User: The target is a type 2 mannose-6-phosphate isomerase from Actinomycetes: MSNQHGAGSVTESQMRDGDSKRPGHTPDDYALGDRNPAEDIFVAERPWGAFQQFVSNEQVTVKIITVHPGHRLSLQRHDHRGEMWQVLDVPIDITVDDRAWTAAPGETVWVPRGSTHRMGNSGSRPGRLLEVAFGHFDEEDIERLQDDYARCDEEQ

The starting design is a 63-residue minibinder: MEKPRIRVSRRQFLRLVNEFGRILREDYPEISEEELAHIQRKISVVMDLILEEVLPDLEEEQQ

Backbone model:
């Protein structure tokens, strides 16, 4: 299990360990490729699916998000963080501000800072997205505008 | 497993690093060249790791 969760909803799973320096790790040991990122990988389960986080620091987060069929994440906004999504396997329902559409595999979505955004899966199989985010990561910067998942998905 | 196969080509997946860098320069003009290069390298290493763990089943993109 790797570092802390990058999304605010997962900061509770031992977030404190993520900022510790690794005594045996030196920058020069991995100048051509950073082998230590594998030690930071973890999976977090959620009612809508799961995400696997590969890196998170003050400026960058990389995750693969899995959304179960029939589920969607909360509608959120971050004022200090922008995100790029790439749909990896099945079509995923995308909301960014007042636009909503179904993104096909290979499609890239840019979510500017301050935009409201959501991903969902109205298909029949689990779907995955790559999320690469840049900016200032602050749990208080997360605004959940609508959250069907905390209310037992059956209530959509 | 039960998850669908990845439908993104290896080339598309790895090119994301350059696309992200371009957007960062546009949306975060205060970012230094050194900081941008560092971020892109970190993401590139993680993308390579994802290819080892997630995409071993990736089919040839030539089709």
């Amino acid at each position: 299990m790797s570092n802390q969760h990058g999304a605010g909803s997962v900061t509770e799973s031992q977030m404190r360990d993520g900022d510790s320096k690794r005594p045996g790790h030196t920058p020069d040991d991995y100048a051509l490729g950073d082998r230590n990122p594998a030690e930071d990988i973890f999976v977090a389960e959620r009612p809508w699916g799961a995400f696997q986080q590969f890196v998170s620091n003050e400026q960058v987060t990389v995750k693969i998000i899995t959304v179960h069929p029939g589920h969607r994440l909360s509608l959120q906004r971050h004022d200090h963080r922008g995100e790029m999504w790439q749909v990896l396997d099945v079509p995923i329902d995308i909301t960014v501000d007042d636009r909503a559409w179904t993104a096909a595999p290979g499609e890239t979505v840019w979510v500017p800072r301050g935009s409201t955004h959501r991903m969902g899966n109205s298909g029949s199989r689990p779907g995955r997205l790559l999320e690469v985010a840049f900016g200032h990561f602050d749990e208080e910067d997360i605004e959940r505008l609508q959250d069907d998942y905390a209310r037992c998905d059956e209530e959509q | 497993m039960e998850k669908p196969r990845i439908r993104v080509s290896r080339r598309q997946f790895l090119r994301l690093v350059n696309e992200f860098g371009r957007i960062l320069r546009e949306d975060y003009p205060e970012i230094s060249e050194e900081e941008l290069a560092h971020i892109q390298r970190k993401i590139s290493v993680v993308m390579d790791l994802i290819l080892e763990e997630v995409l071993p089943d990736l089919e040839e993109e030539q089709q």

Where does it sit?

Model: Mainly across the target's β-strands. The binder's opening loop runs past target L88, D89 and R128. Its first helix covers M84, W110, L130, V132 and F134, and its second reaches F54, V55, V60 and V62. All structures and binding outcomes here are computed predictions, not measurements. Each trial is compared with the baseline, the best design up to that point.

User: Pick the word for the L16R+D27I variant's predicted binding: stronger or weaker?

Model: Much weaker, with no reliable placement on the target. In the first helix, binder L16 lies against target M84 and L130, while D27 hydrogen-bonds to W110. Burying arginine among greasy side chains is a plausible cost, but the two swaps can't be separated.

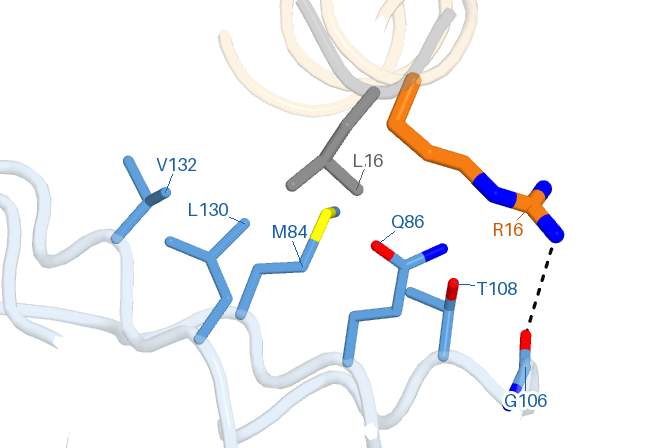
L16R, with the old side chain in gray, the new one in orange, and target residues including M84, L130 and V132 in blue. Only one of the repeated predictions is pictured each time, with dashes for its possible hydrogen bonds; the text counts only contacts that most of the models share.

User: Is predicted binding preserved with I50A?

Model: No, it's sharply reduced, and no dependable complex emerges. Binder I50, in the second helix, rests against target F54. Alanine is probably too short to cover that ring.

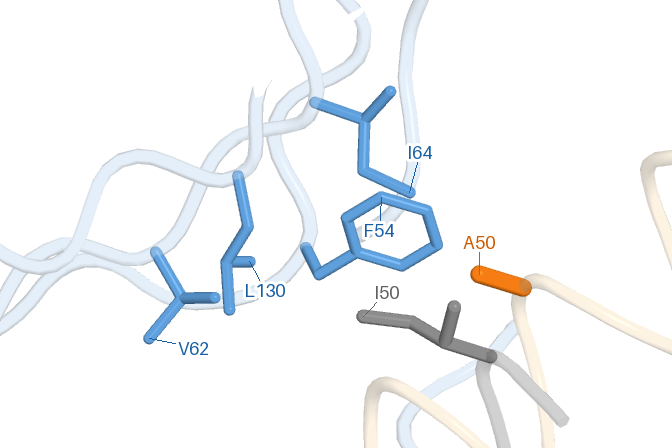
I50A beside target F54, V62, I64 and L130.

User: Does F20M weaken or strengthen modelled binding?

Model: It weakens it greatly, leaving the binder's position uncertain. Binder F20 sits mid-helix against target M84, V132, A133 and F134. Methionine is also hydrophobic, so the patch seems to need the broad, rigid shape of the ring.

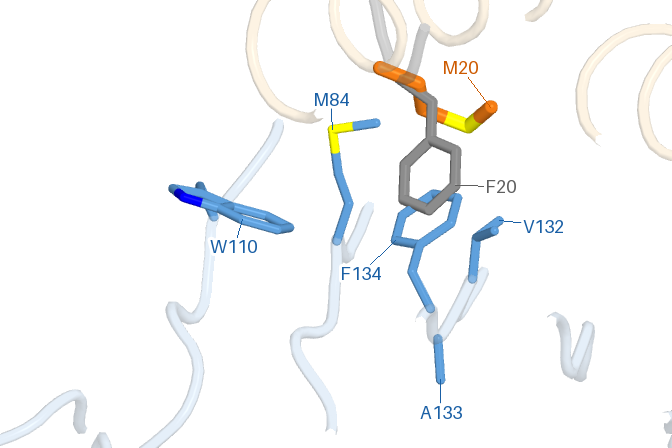
F20M with target M84, V132, A133 and F134.

User: With D27N, would you expect a stronger or weaker binder?

Model: Stronger, so D27N enters the baseline. At the end of the first helix, N27 still touches target W110 and keeps the backbone hydrogen bond to R113, but loses the hydrogen bond to W110. The contacts don't explain the gain, though a neutral amide may be easier than a charge to partly bury.

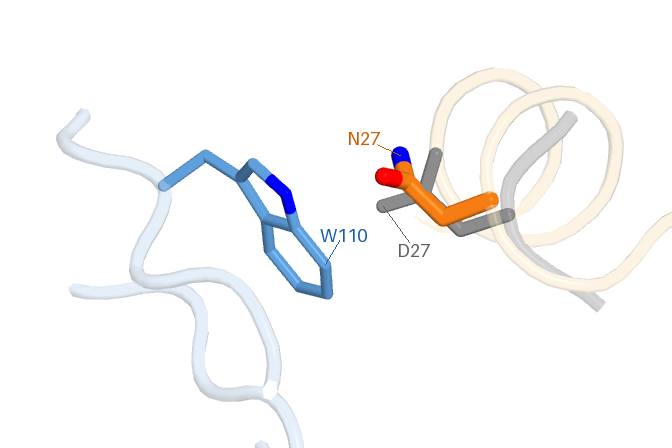
D27N next to target W110.

User: Is it correct that V8I outperforms the baseline in predicted binding?

Model: Incorrect; it underperforms. In the opening loop, binder V8 touches target Q86 and L88. Isoleucine keeps L88 but trades Q86 for P105, and binder K42 picks up target L32. The extra carbon may make the loop sit less comfortably.

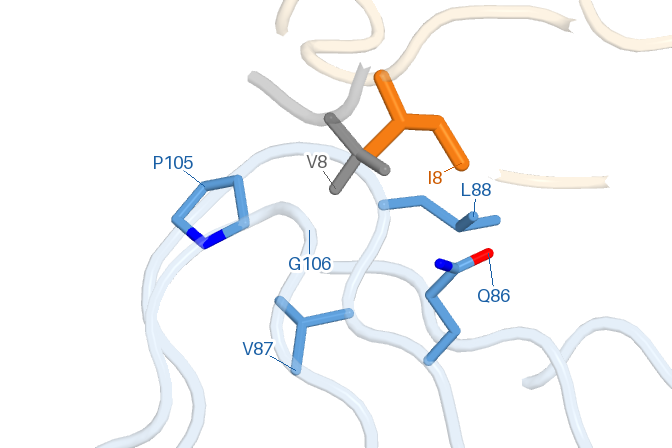
V8I near target Q86, L88 and P105.

User: Stronger or weaker for L24P, as predicted?

Model: Far weaker, and the binder finds no convincing position. Binder L24 leans on target F134 from the first helix. Proline is shorter and cannot donate a backbone hydrogen bond, so it probably distorts the helix as well.

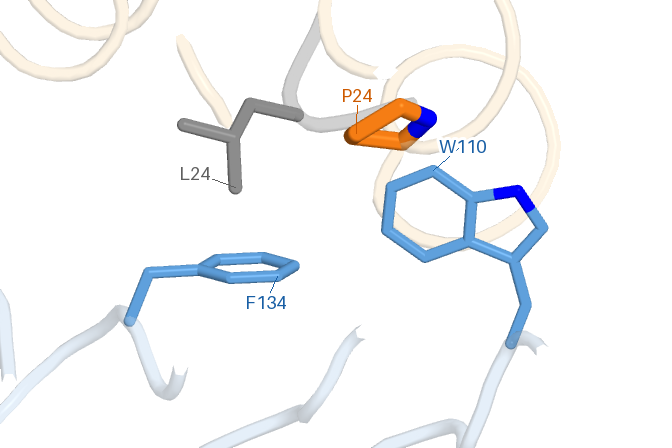
L24P with target W110 and F134.

User: Does modelled binding hold up with P4Y?

Model: No, it falls a long way. Binder P4, in the opening loop, nestles against target D89, V90, R125 and P126, with a backbone hydrogen bond to R128. Tyrosine retains only D89. Binder I6 also loses R128, and E35 its hydrogen bond to target Q59. Proline's compact ring likely both fits this spot and steadies the loop.

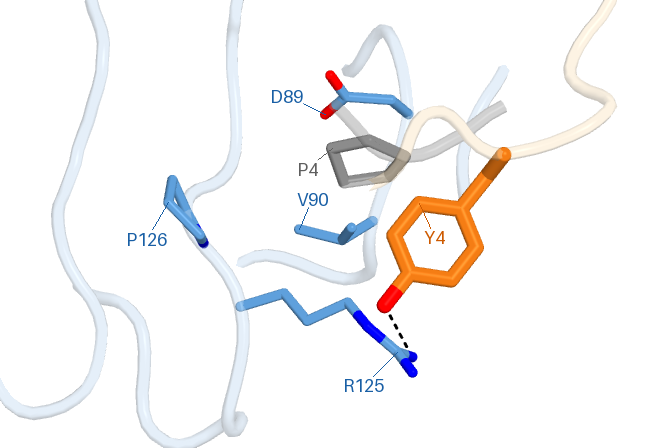
P4Y among target D89, V90, R125 and P126.

User: Is R7Q+I39L predicted to weaken or strengthen binding?

Model: To weaken it. Binder Q7 keeps the arginine's backbone hydrogen bond to target L88 and its contacts with D89 and P105. In the second helix, L39 keeps F134 but loses V60, while binder M1 gains target H68. Either the missing positive charge near D89 or the altered branching at 39 could be responsible.

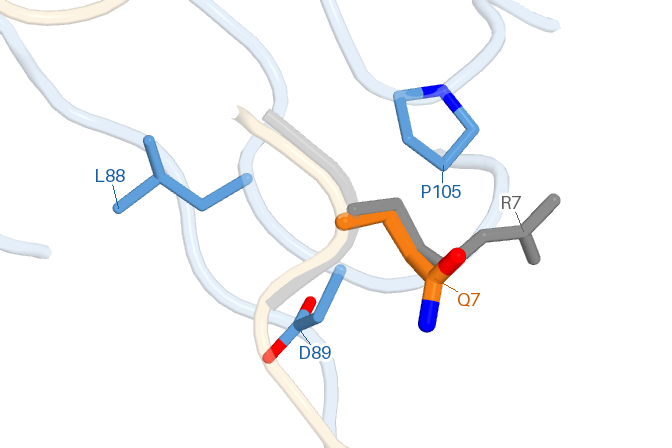
R7Q beside target L88, D89 and P105.

User: Would I23F give a stronger or weaker binder in the predictions?

Model: Stronger, and it is carried forward with D27N. In the first helix, binder I23 touches target M84 and W110. Phenylalanine gives up M84 but spreads across G82, E83, W110, V111 and P112, suggesting room for a broad ring. Binder R22 and E26 now meet W110, and E30 forms a salt bridge with R113, although N27 leaves W110 and E35 loses its bond to Q59.

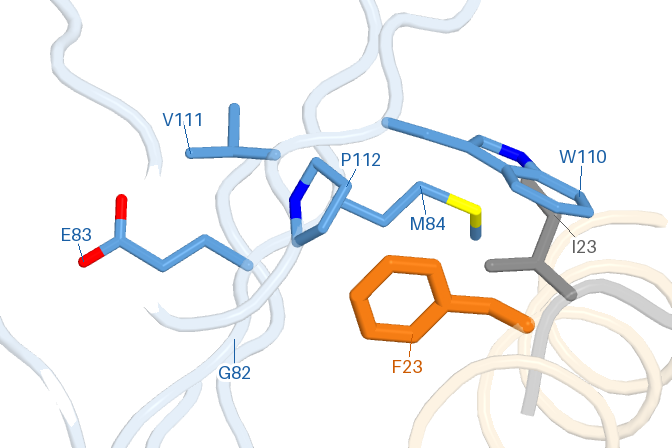
I23F with target G82, E83, M84, W110, V111 and P112.

User: Is it fair to expect F13H to beat the baseline?

Model: No, it is predicted to do far worse, with no trustworthy docking. Binder F13, early in the first helix, lies on target L88 and L130. Histidine keeps a ring, but a smaller, polar one that presumably suits those leucines poorly.

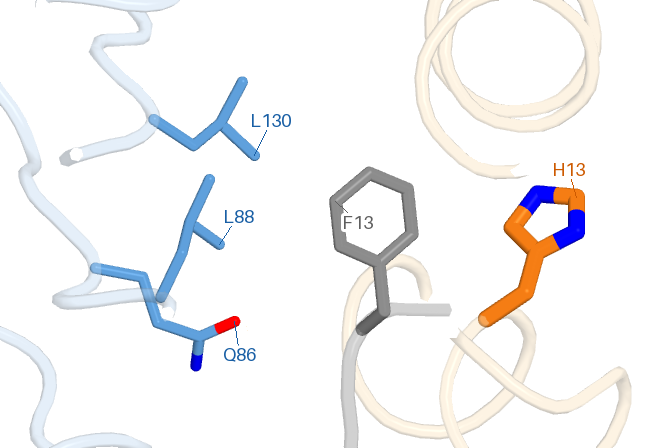
F13H near target Q86, L88 and L130.

User: Which word fits the computed binding of F20M+L24E, stronger or weaker?

Model: Weaker by a wide margin, without a settled complex. Binder F20 covers target M84, V132 and F134, and L24 also touches F134. A carboxylate is an unlikely partner for that ring, but F20M alone had the same effect earlier, so this says little about L24E.

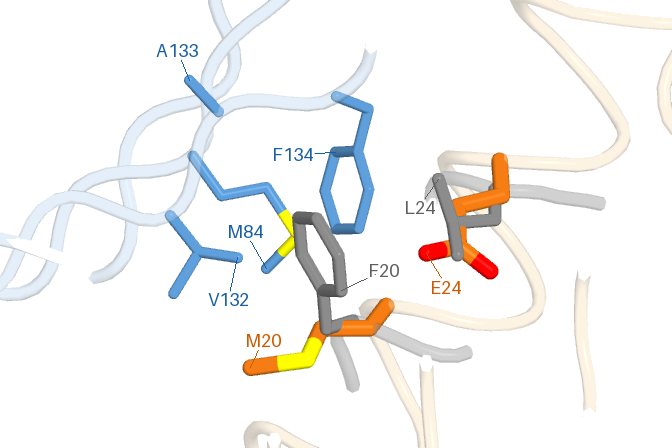
F20M+L24E with target M84, V132, A133 and F134.

User: Is binding expected to be preserved in I43V+E53L?

Model: Preserved and improved in the prediction, so both swaps join the baseline. Both lie in the second helix. Binder V43 keeps target V132 but lets go of V60, and position 53 has no steady target contact before or after. Elsewhere, binder V8 loses target Q86, F20 loses F134, and L55 slips back from I64. These contacts don't account for the gain, and neither swap can take the credit alone.

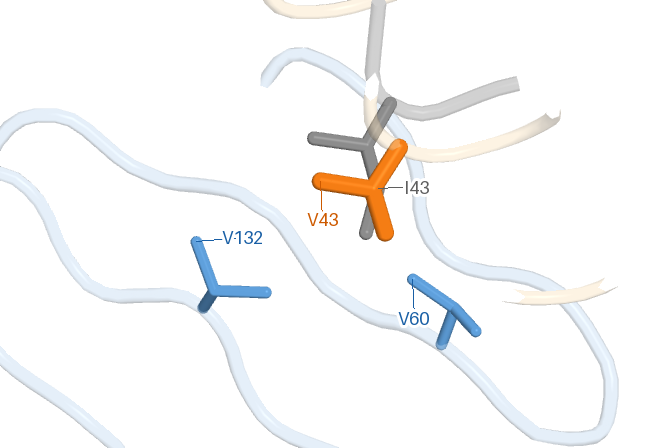
I43V beside target V60 and V132.

User: Does V43A weaken or strengthen predicted binding?

Model: It weakens it severely, and the binder can't be placed with confidence. Binder V43 touches target V132. Isoleucine and valine both reach that residue, so alanine probably falls below the hydrophobic bulk needed here.

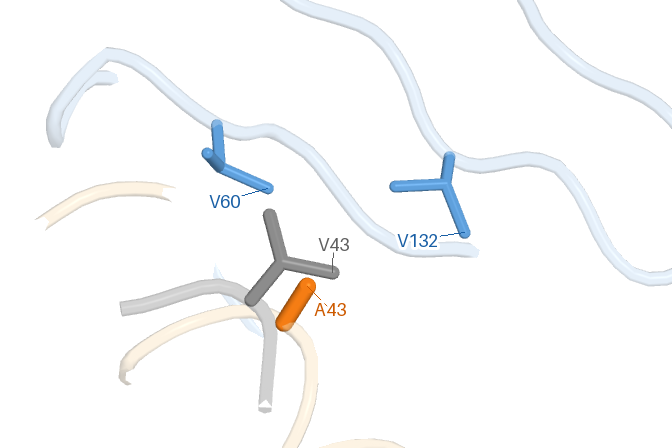
V43A beside target V60 and V132.

User: Would you call Y28F a stronger or weaker binder, as modelled?

Model: Weaker. Binder Y28, in the loop between the helices, hydrogen-bonds to the backbone of target G82 and F134. Phenylalanine still lies against R113 and F134 and adds contact with R81 and G82, but has no hydroxyl for those bonds, which likely explains the drop. Binder F20 also regains F134, while F13 loses L88.

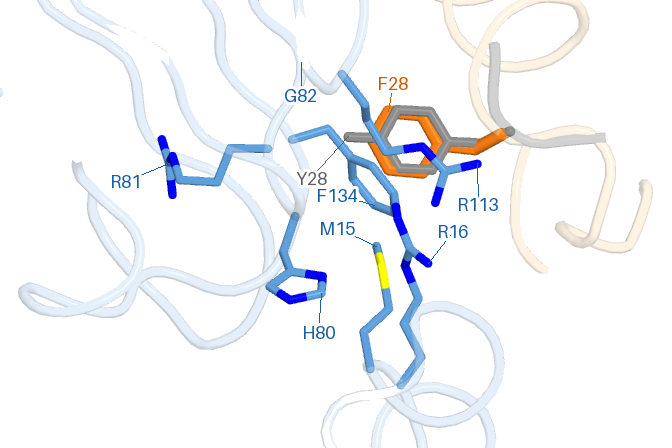
Y28F among target R81, G82, R113 and F134.

User: Is it correct to say L16H+E26D outperforms the baseline?

Model: Incorrect; its predicted binding is far poorer. Binder H16 keeps the leucine's contacts with target M84, Q86 and L130 and adds W85 and V132. D26, further along the first helix, stays on W110. Binder F20, F23 and L55 also regain contacts, so touching more is no guarantee. A polar group at 16 may be costly to bury, as suspected for arginine, but neither was tried alone.

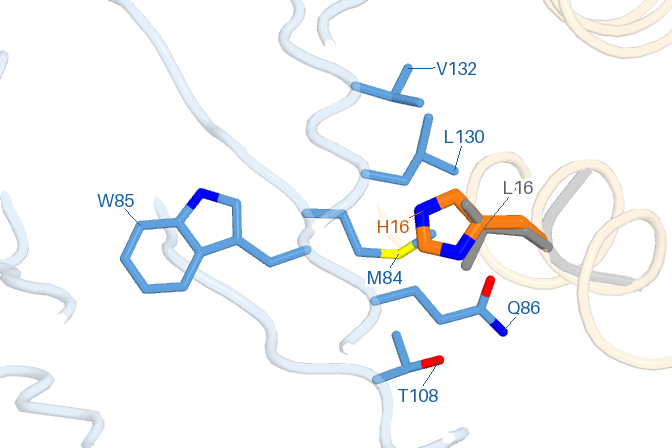
L16H with target M84, W85, Q86, L130 and V132.

User: For L53V+L55V, is predicted binding stronger or weaker?

Model: Much weaker. Binder position 53 stays clear of the target, and 55, just past the second helix, loses its faint touch on target I64. The whole binder shifts, with M1 leaving target P126 and K3 leaving R128. Valine favors helices less than leucine does, so the effect may run through the binder's own shape.

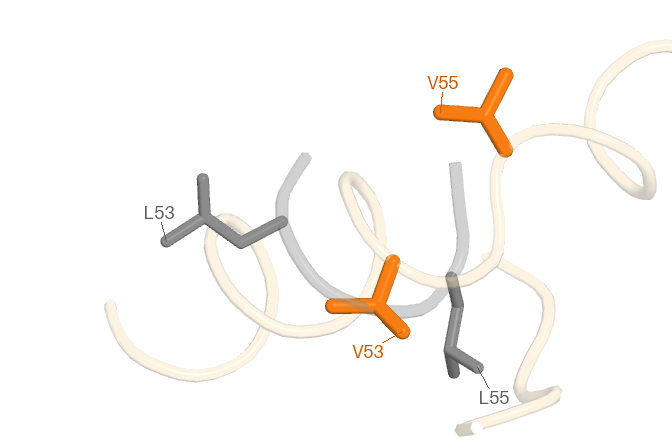
L53V+L55V, with the old binder overlaid on the new pose and no target residue near enough to draw.

User: Does E30Y+I39M preserve computed binding?

Model: No, it's heavily reduced. In the connecting loop, binder E30 forms a salt bridge with target R113, whereas tyrosine makes no lasting contact. M39 keeps F134 and adds Q59, and binder F20 regains F134. The lost charge pair is a reasonable suspect, though methionine's flexibility may contribute.

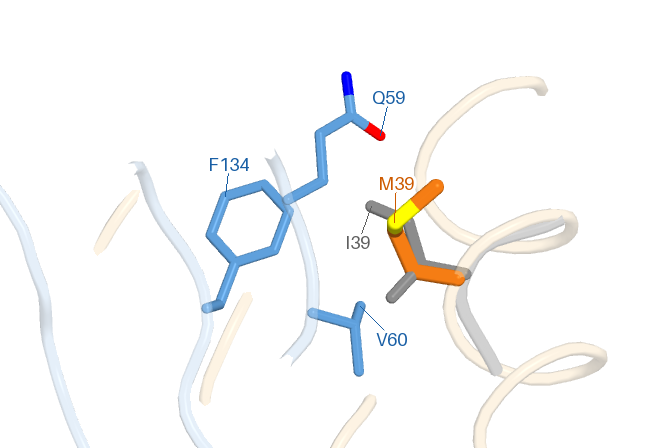
I39M near target Q59, V60 and F134.

User: Should K3L+R5M weaken or strengthen binding?

Model: It is predicted to weaken it greatly. In the opening loop, leucine at 3 keeps the contact with target R128 and removes the lysine's like charge beside it. Binder R5 only grazes D89 and R128, and methionine grazes just D89. Binder R22 loses W110, while F20 regains F134. The contacts don't explain so large a drop, though both swaps remove positive charge from a loop passing acidic D89.

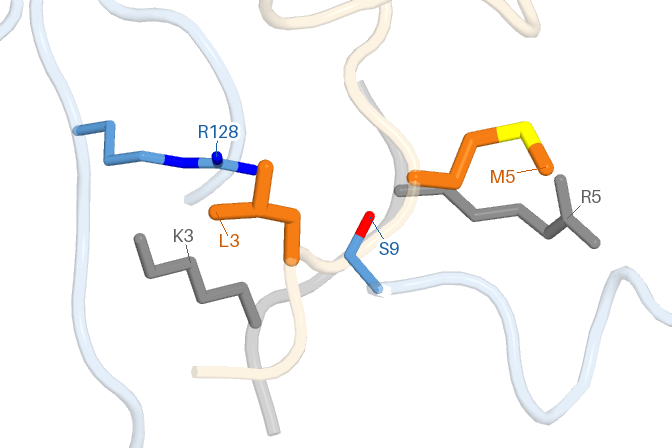
K3L+R5M with target S9 and R128, the old binder overlaid on the new pose.

User: Would R22I+V46I make a stronger or weaker binder?

Model: Neither; predicted binding is comparable, and the baseline stays. Binder I22 touches target W110 as arginine does, and I46, in the second helix, meets V55 and V62 as valine does. Both positions may have some latitude, unless their effects cancel.

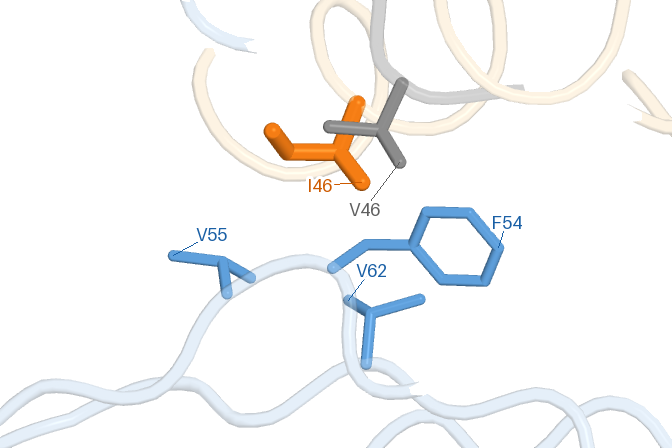
V46I beside target F54, V55 and V62.

User: Which design comes out best overall?

Model: The one carrying I23F+D27N+I43V+E53L, predicted to bind far better than the start, with a confidently modelled interface: MEKPRIRVSRRQFLRLVNEFGRFLRENYPEISEEELAHIQRKVSVVMDLILELVLPDLEEEQQ

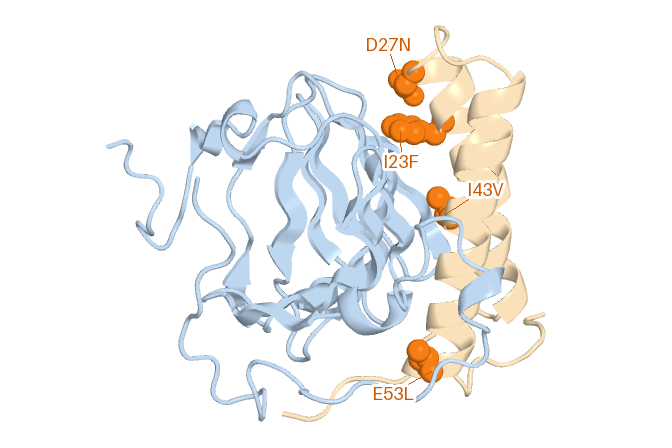
The whole final complex, with the target in pale blue, the binder in pale orange and the side chains that differ from the start as orange spheres.

User: So what does this target want from a binder?

Model: The predictions favor well-fitted hydrophobic side chains across its strands. On the first helix, that means binder F13 on target L88 and L130, F20 on M84 and V132, and F23 by W110 and P112. Leucine at 24 sits on F134, and 16 probably needs to stay nonpolar too. On the second helix, they favor valine or isoleucine at 43 against V132, and isoleucine at 50 against F54.

Around that core, they favor binder P4 and V8 in the opening loop, whose backbone bonds to target R128 and L88. At the other edge, they favor asparagine over aspartate at 27, the Y28 hydroxyl for the target's backbone, and probably E30 opposite R113.

They disfavor alanine at 43 or 50, histidine at 13, methionine at 20, proline at 24, and bulkier side chains at 4 or 8. Paired swaps also suggest caution about stripping positive charge from the opening loop or placing valines around the end of the second helix.